Biochemist: The target is a PRD domain-containing protein from Enterococcus sp. 8G7_MSG3316.

Target sequence: MGIESVDKYLYLLSGFKLKESLKELINRLEQEFILVFENSTVLSILVHTAYLIERLLLNGNELVYPDKEKYAATKIISMKNALSEIENQFSIHISEDECRFMLDIIYQK

Starting minibinder: GEEEEDEEEREAERIVPRMADNANDFFALFRELTGEDDPEDLKDIFLEVFRRVLDRYFPDNDDLSDRTFERLEPIIDERMEELEELRR

Structure prediction before any mutation:
Amino acid sequence: MGIESVDKYLYLLSGFKLKESLKELINRLEQEFILVFENSTVLSILVHTAYLIERLLLNGNELVYPDKEKYAATKIISMKNALSEIENQFSIHISEDECRFMLDIIYQK
Amino acid sequence: GEEEEDEEEREAERIVPRMADNANDFFALFRELTGEDDPEDLKDIFLEVFRRVLDRYFPDNDDLSDRTFERLEPIIDERMEELEELRR
């Protein structure tokens, strides 16, 4: 039927607010984890995080990570730190399992 | 939702047009961040990334993920062709 107001908000912001937030995120992840991302990893982060934000803004399901013990707590804390500005900017809460999926992206290459 | 299968199908129907609408924005942002501008190199990367996003959205429904990707793939191909035309 119609697009919800949140959907219109995301379309209006995709060229400005979301873009700036994702650029900042790439830099913050490289700094926090002391990594230099390949092009495919950069694109994976951009696409995954954009739809993560959309999913959480629409009260969609949070993803469930199957192997809770794969990453040490310190890596999860570092990822929470790197994502905290996005949580603030979009007024969302990013779960530890979502952090685990982000760790898969930055390390699985 | 209470009818989980219907909700997943509706989510898939919403994702395809959003990914299609957003593809040019992702291409532009990716080029800005990396300096990479060759659509042929980017095409395989984009398809793999969108495939992984769909798999994460529908982790227990491989059939839906496969069908959704089949709808999205030609749209991504078209967007990459458009980018190639603009570079020439």

Nothing here is measured: every structure and every effect on binding is a model's prediction. What does the binder mutation L29D do?

Structural biologist: It is far less likely to bind, by the model. L29, in the binder's first helix, nestles among target K19, L22, K23 and L46. With aspartate, the binder cannot be placed reliably, probably because a short, charged side chain suits that greasy patch poorly.

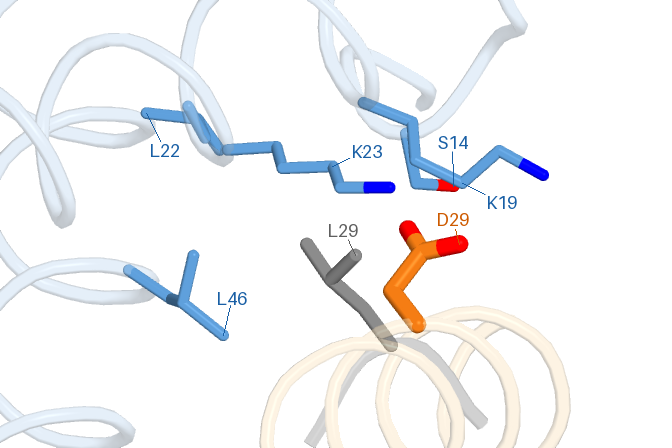
Binder mutation L29D near target K19, L22, K23 and L46, with the old side chain gray, the new one orange and target residues blue. Only one of the repeated predictions is pictured each time, with dashes for its possible hydrogen bonds; the discussion ignores those that don't recur across predictions.

Biochemist: What about D25F + L42F?

Structural biologist: That ranks higher and becomes the best design so far. In the first helix, D25 only grazes target S14, whereas phenylalanine lies against S14, L18, K19 and L22. In the second, F42 reaches target L43, where leucine has no stable contact. Both plausibly bury more nonpolar surface, but their contributions cannot be separated.

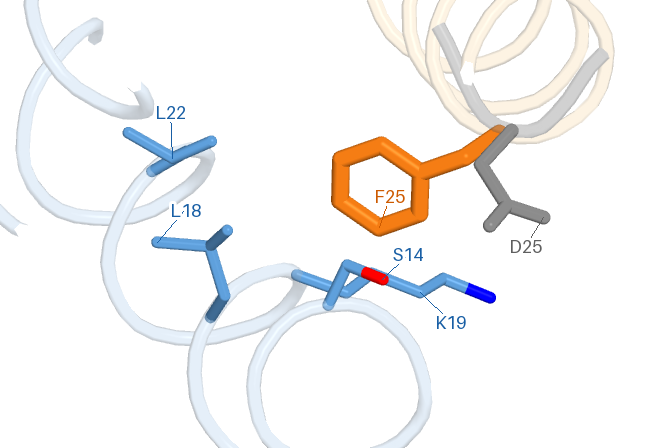
Binder mutation D25F with target S14, L18, K19 and L22.

Biochemist: And adding I45L?

Structural biologist: A predicted gain, so it is kept. In the second helix, isoleucine touches target S40 and L43, while leucine retains only S40. Binder R56 regains target L63, and binder F25 loses target L22. The contacts do not explain the gain, though leucine generally favors helices more than isoleucine does.

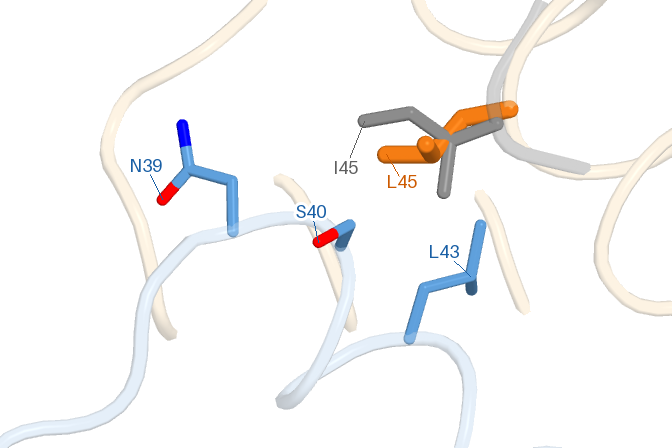
Binder mutation I45L with target N39, S40 and L43.

Biochemist: How does F25L + T34Y + V53W fare?

Structural biologist: It underperforms badly in silico. L25 keeps target L18 and K19 but loses G15, and Y34 keeps target V42 but loses N39. W53 rests against target H48, where valine only brushes V47. Reduced coverage or crowding by the new rings could be responsible.

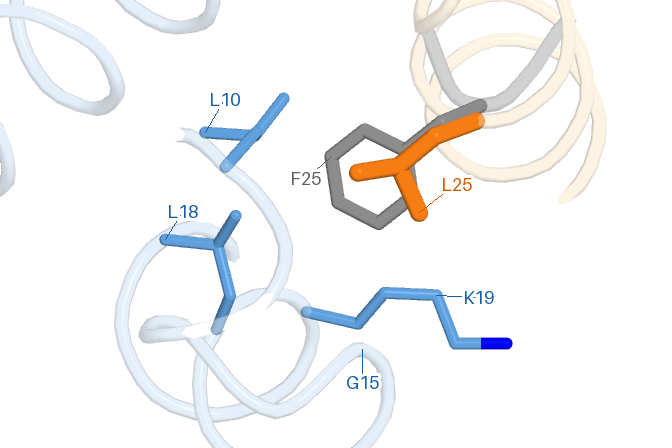
Binder mutation F25L with target L10, G15, L18 and K19.

Biochemist: What happens with L45A?

Structural biologist: A large predicted loss. Alanine gives up leucine's contact with target S40 and hardly reaches L43. Contacts also shift around target Y51. I infer that this position needs bulk, to fill the interface or to support the binder's helices.

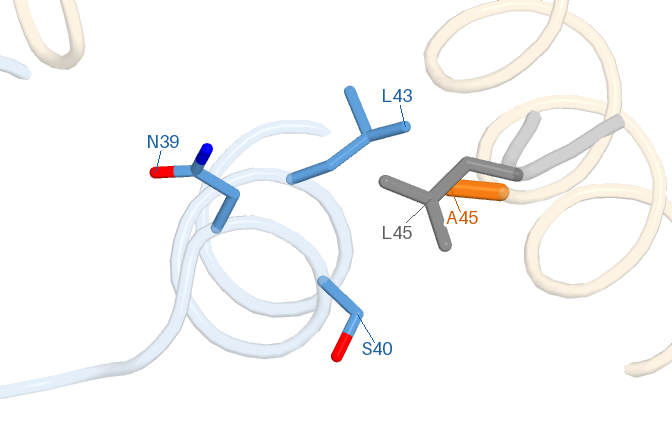
Binder mutation L45A with target N39, S40 and L43.

Biochemist: And D21N + L29F + Y57H?

Structural biologist: It is inferior by the score. Binder position 21 has no lasting contact either way, F29 touches the same four target residues as leucine, and H57 lies against target R55 as tyrosine does. Target V42 and L63 lose their contacts with binder L33 and R56, which may reflect a poorer fit, but no single cause emerges.

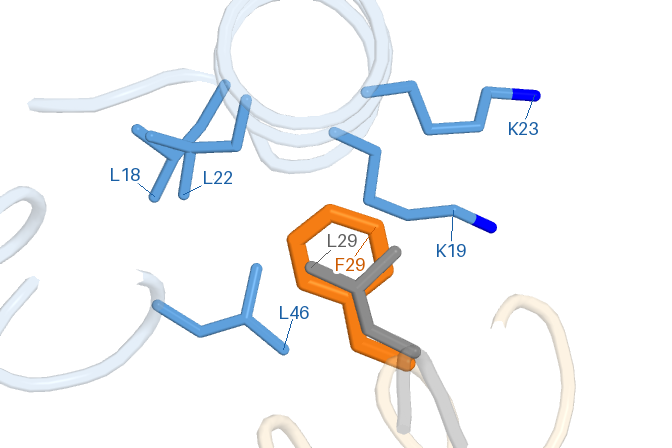
Binder mutation L29F with target L18, K19, L22, K23 and L46.

Biochemist: What does F26V + L29F + F30V do?

Structural biologist: It ranks far lower, and the model finds no dependable arrangement for the complex. In the best design so far, binder F26 covers target L46, V47 and A50, and binder F30 covers target N39 and L43. Two valines probably leave gaps along that helix, though L29F may contribute too.

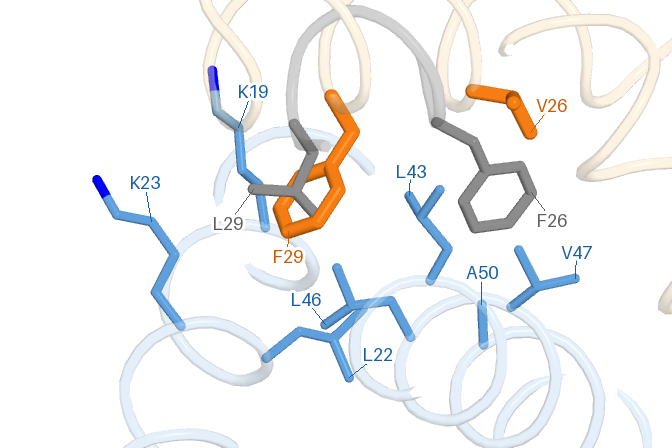
Binder mutations L29F and F26V with target K19, L22, K23, L46, V47 and A50.

Biochemist: How about F26M + F30M + R52M?

Structural biologist: By the model, it is much less likely to bind. M26 loses target A50, while M30 adds target V42 and L46. M52 only skims target H48, giving up arginine's hydrogen bond to target Q108, and binder L33, T34 and F42 lose contacts too. Flexible methionines may replace rigid rings poorly, but the lost hydrogen bond could also matter.

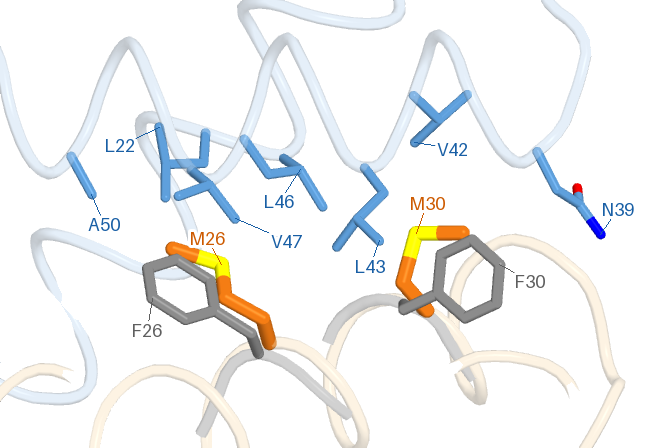
Binder mutations F26M and F30M with target N39, V42, L43, L46, V47 and A50.

Biochemist: And V49I?

Structural biologist: It underperforms in silico. Both side chains, in the second helix, touch target L43, S44 and V47, and binder F25 even recovers target L22. The contacts leave the loss unexplained; perhaps the space is too snug for another carbon.

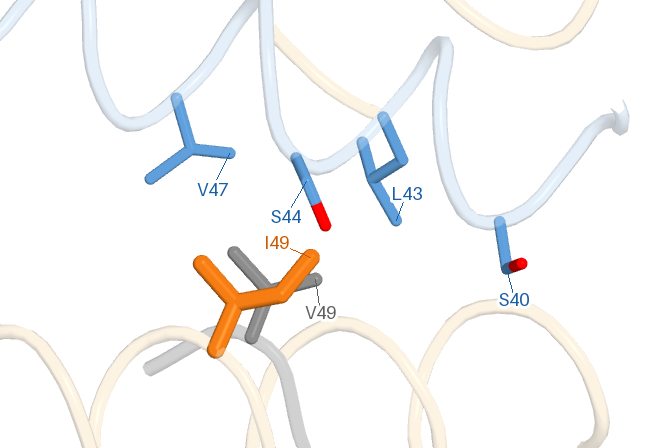
Binder mutation V49I with target L43, S44 and V47.

Biochemist: What comes of N22S + F46L + F50A?

Structural biologist: It is superior by the score, and all three are carried forward. Binder N22 only brushes target L10 and Y51, whereas serine hydrogen-bonds to Y51. Binder position 46 eases off target L43 and V47, and position 50 has no persistent contact before or after. Binder D21 also gains a hydrogen bond to target Y11. Smaller side chains may let the binder settle better, but none can be credited alone.

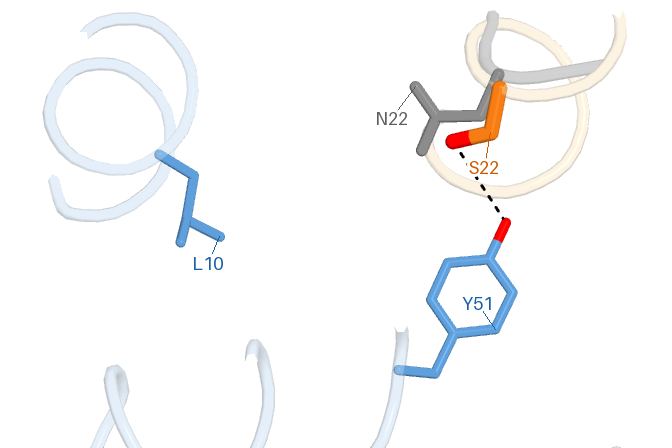
Binder mutation N22S with target L10 and Y51.

Biochemist: What about L29H + R56K?

Structural biologist: A large predicted loss, with no trustworthy placement of the binder. Histidine puts a polar ring in leucine's nonpolar site. Lysine replaces an arginine that hydrogen-bonds to target H48 and lies against H48, F101 and I105. Given L29D, I suspect position 29, but either mutation could be responsible.

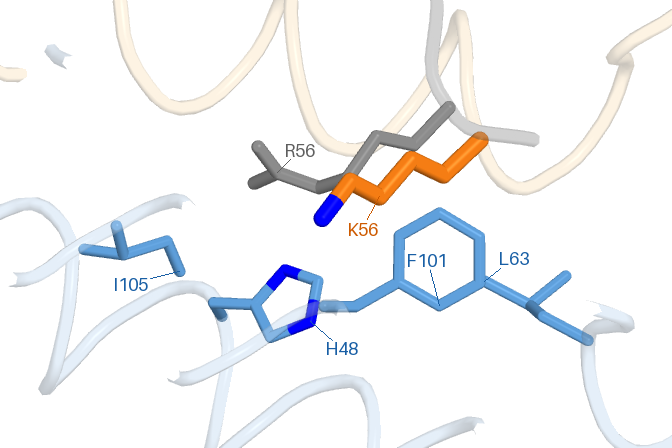
Binder mutation R56K with target H48, L63, F101 and I105.

Biochemist: How does I15F do?

Structural biologist: It outperforms the best design so far in silico and takes its place. Isoleucine, in the first helix, makes no consistent contact, but phenylalanine reaches target Y51. Contact between the aromatic side chains plausibly outweighs the loss of binder D21's hydrogen bond to target Y11.

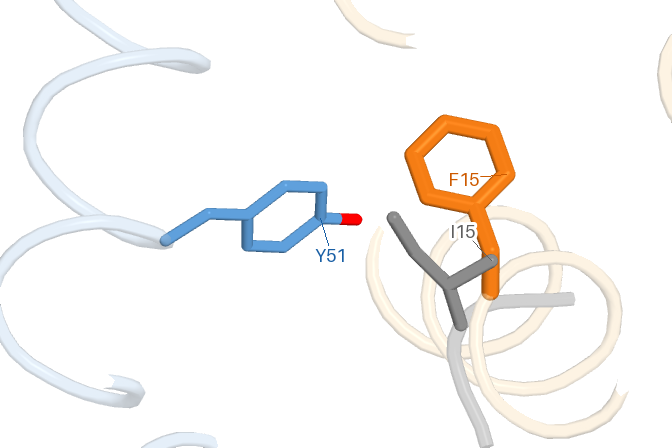
Binder mutation I15F with target Y51.

Biochemist: And L29Y?

Structural biologist: It ranks much lower. Tyrosine hydrogen-bonds to the backbone of target S14 and keeps K19 and L22, but abandons K23 and L46. Neighboring binder F25 also loses target K19 and L22. Every variant that replaces L29 does worse, suggesting that the site needs leucine's shape as well as its nonpolar character.

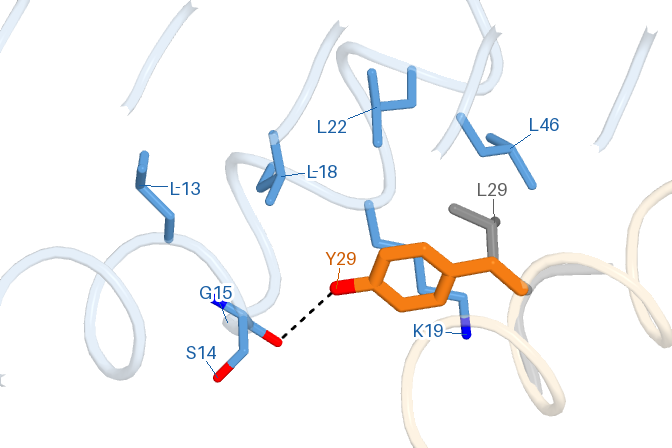
Binder mutation L29Y with target S14, K19, L22 and L46.

Biochemist: What does R56E do?

Structural biologist: It is less likely to bind, by the model. Here arginine stretches across target F101 and I105. Glutamate keeps F101 and hydrogen-bonds to target H48, but loses I105. Shorter reach or reversed charge may cost more than that bond returns.

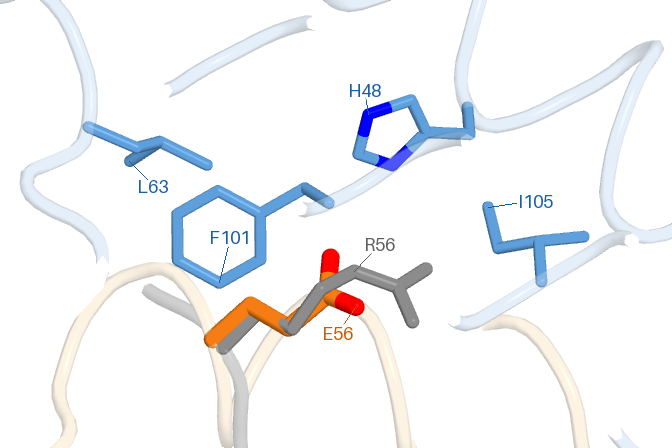
Binder mutation R56E with target H48, F101 and I105.

Biochemist: How about R18T + F30Y + L72V?

Structural biologist: A predicted loss. T18 still touches target Y51, but trades arginine's salt bridge with target E54 for a hydrogen bond. Y30 keeps target N39 and L43, and position 72, in the third helix, has no regular target contact either way. Binder F26 loses target Y51, while binder Y57 gains it. The missing salt bridge is a plausible cause, though not an isolated one.

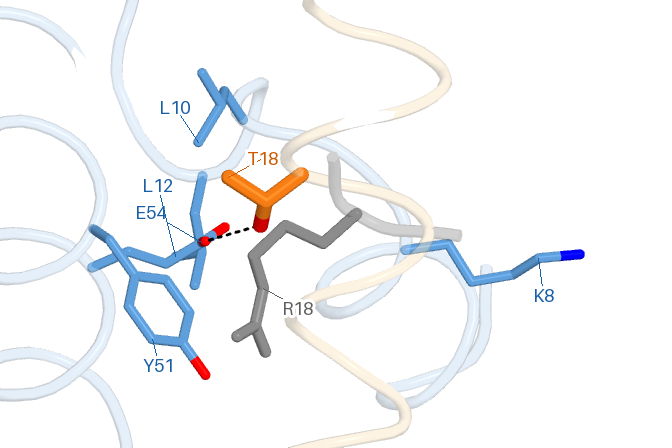
Binder mutation R18T with target Y51 and E54.

Biochemist: And F30Y + R56E?

Structural biologist: That is inferior by the score. E56 again loses target I105 and hydrogen-bonds to H48, while Y30 retains phenylalanine's partners. Binder E36 gains a hydrogen bond to target N39, and binder L46 loses target L43. Since R56E underperforms alone, tyrosine's effect is unclear, except that it provides no rescue.

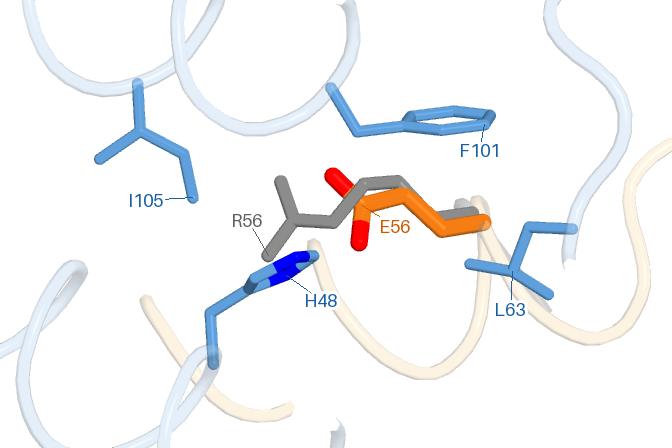
Binder mutation R56E with target H48, L63, F101 and I105.

Biochemist: What about F26D + E32Q + E36Q?

Structural biologist: It ranks far lower. Binder F26 spans target L46, V47, A50 and Y51, whereas aspartate scarcely meets V47. Q32 forfeits glutamate's salt bridges with target K19 and K23, and loop position 36 just grazes target N39 either way. Lost nonpolar coverage and lost charge pairing probably both matter.

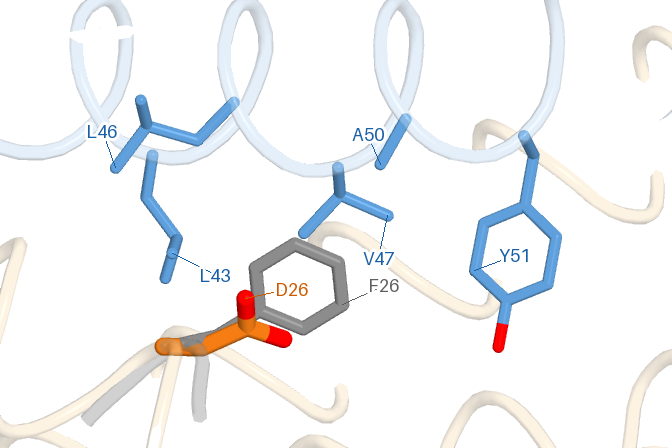
Binder mutation F26D with target L46, V47, A50 and Y51.

Biochemist: Which design is best overall?

Structural biologist: The one carrying I15F + N22S + D25F + L42F + I45L + F46L + F50A. It ranks far higher than the start, and its interface is predicted with confidence.

Final sequence: GEEEEDEEEREAERFVPRMADSANFFFALFRELTGEDDPEDFKDLLLEVARRVLDRYFPDNDDLSDRTFERLEPIIDERMEELEELRR

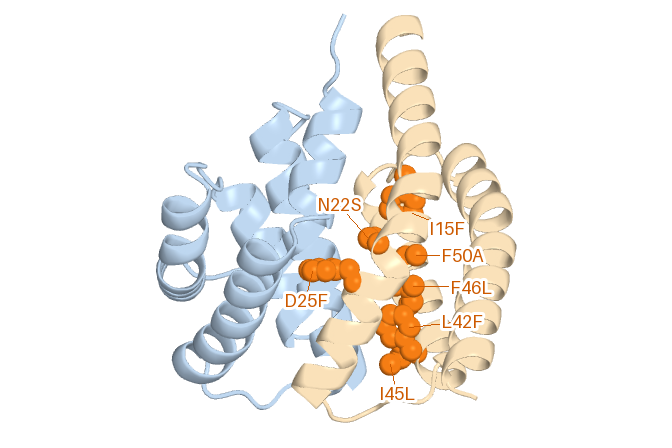
The final complex, with the target pale blue, the binder pale orange and side chains that differ from the start as orange spheres.

Biochemist: So what does this target want from a binder?

Structural biologist: The predictions favor a closely fitted nonpolar face built from two helices. On the first, the clearest preference is leucine at 29, against target K19, L22, K23 and L46. Phenylalanines at 25, 26 and 30 flank it, though they are only varied in combinations. Around target Y51, the predictions favor phenylalanine at binder position 15, with S22 supplying a hydrogen bond.

On the second helix, they favor leucine at 45 and valine at 49, facing the target's S40 to V47 stretch, with F42 alongside and arginine at 56 over target F101 and I105. Salt bridges from binder R18 to target E54, and from binder E32 to target K19 and K23, look worth keeping, although neither residue is changed alone.

The predictions argue against charged or aromatic residues at 29, shrinking 45 to alanine, enlarging 49 and placing glutamate at 56. Variants that remove the ring at 26 also fare badly, and a new hydrogen bond is no assurance of a gain when it costs nonpolar contact.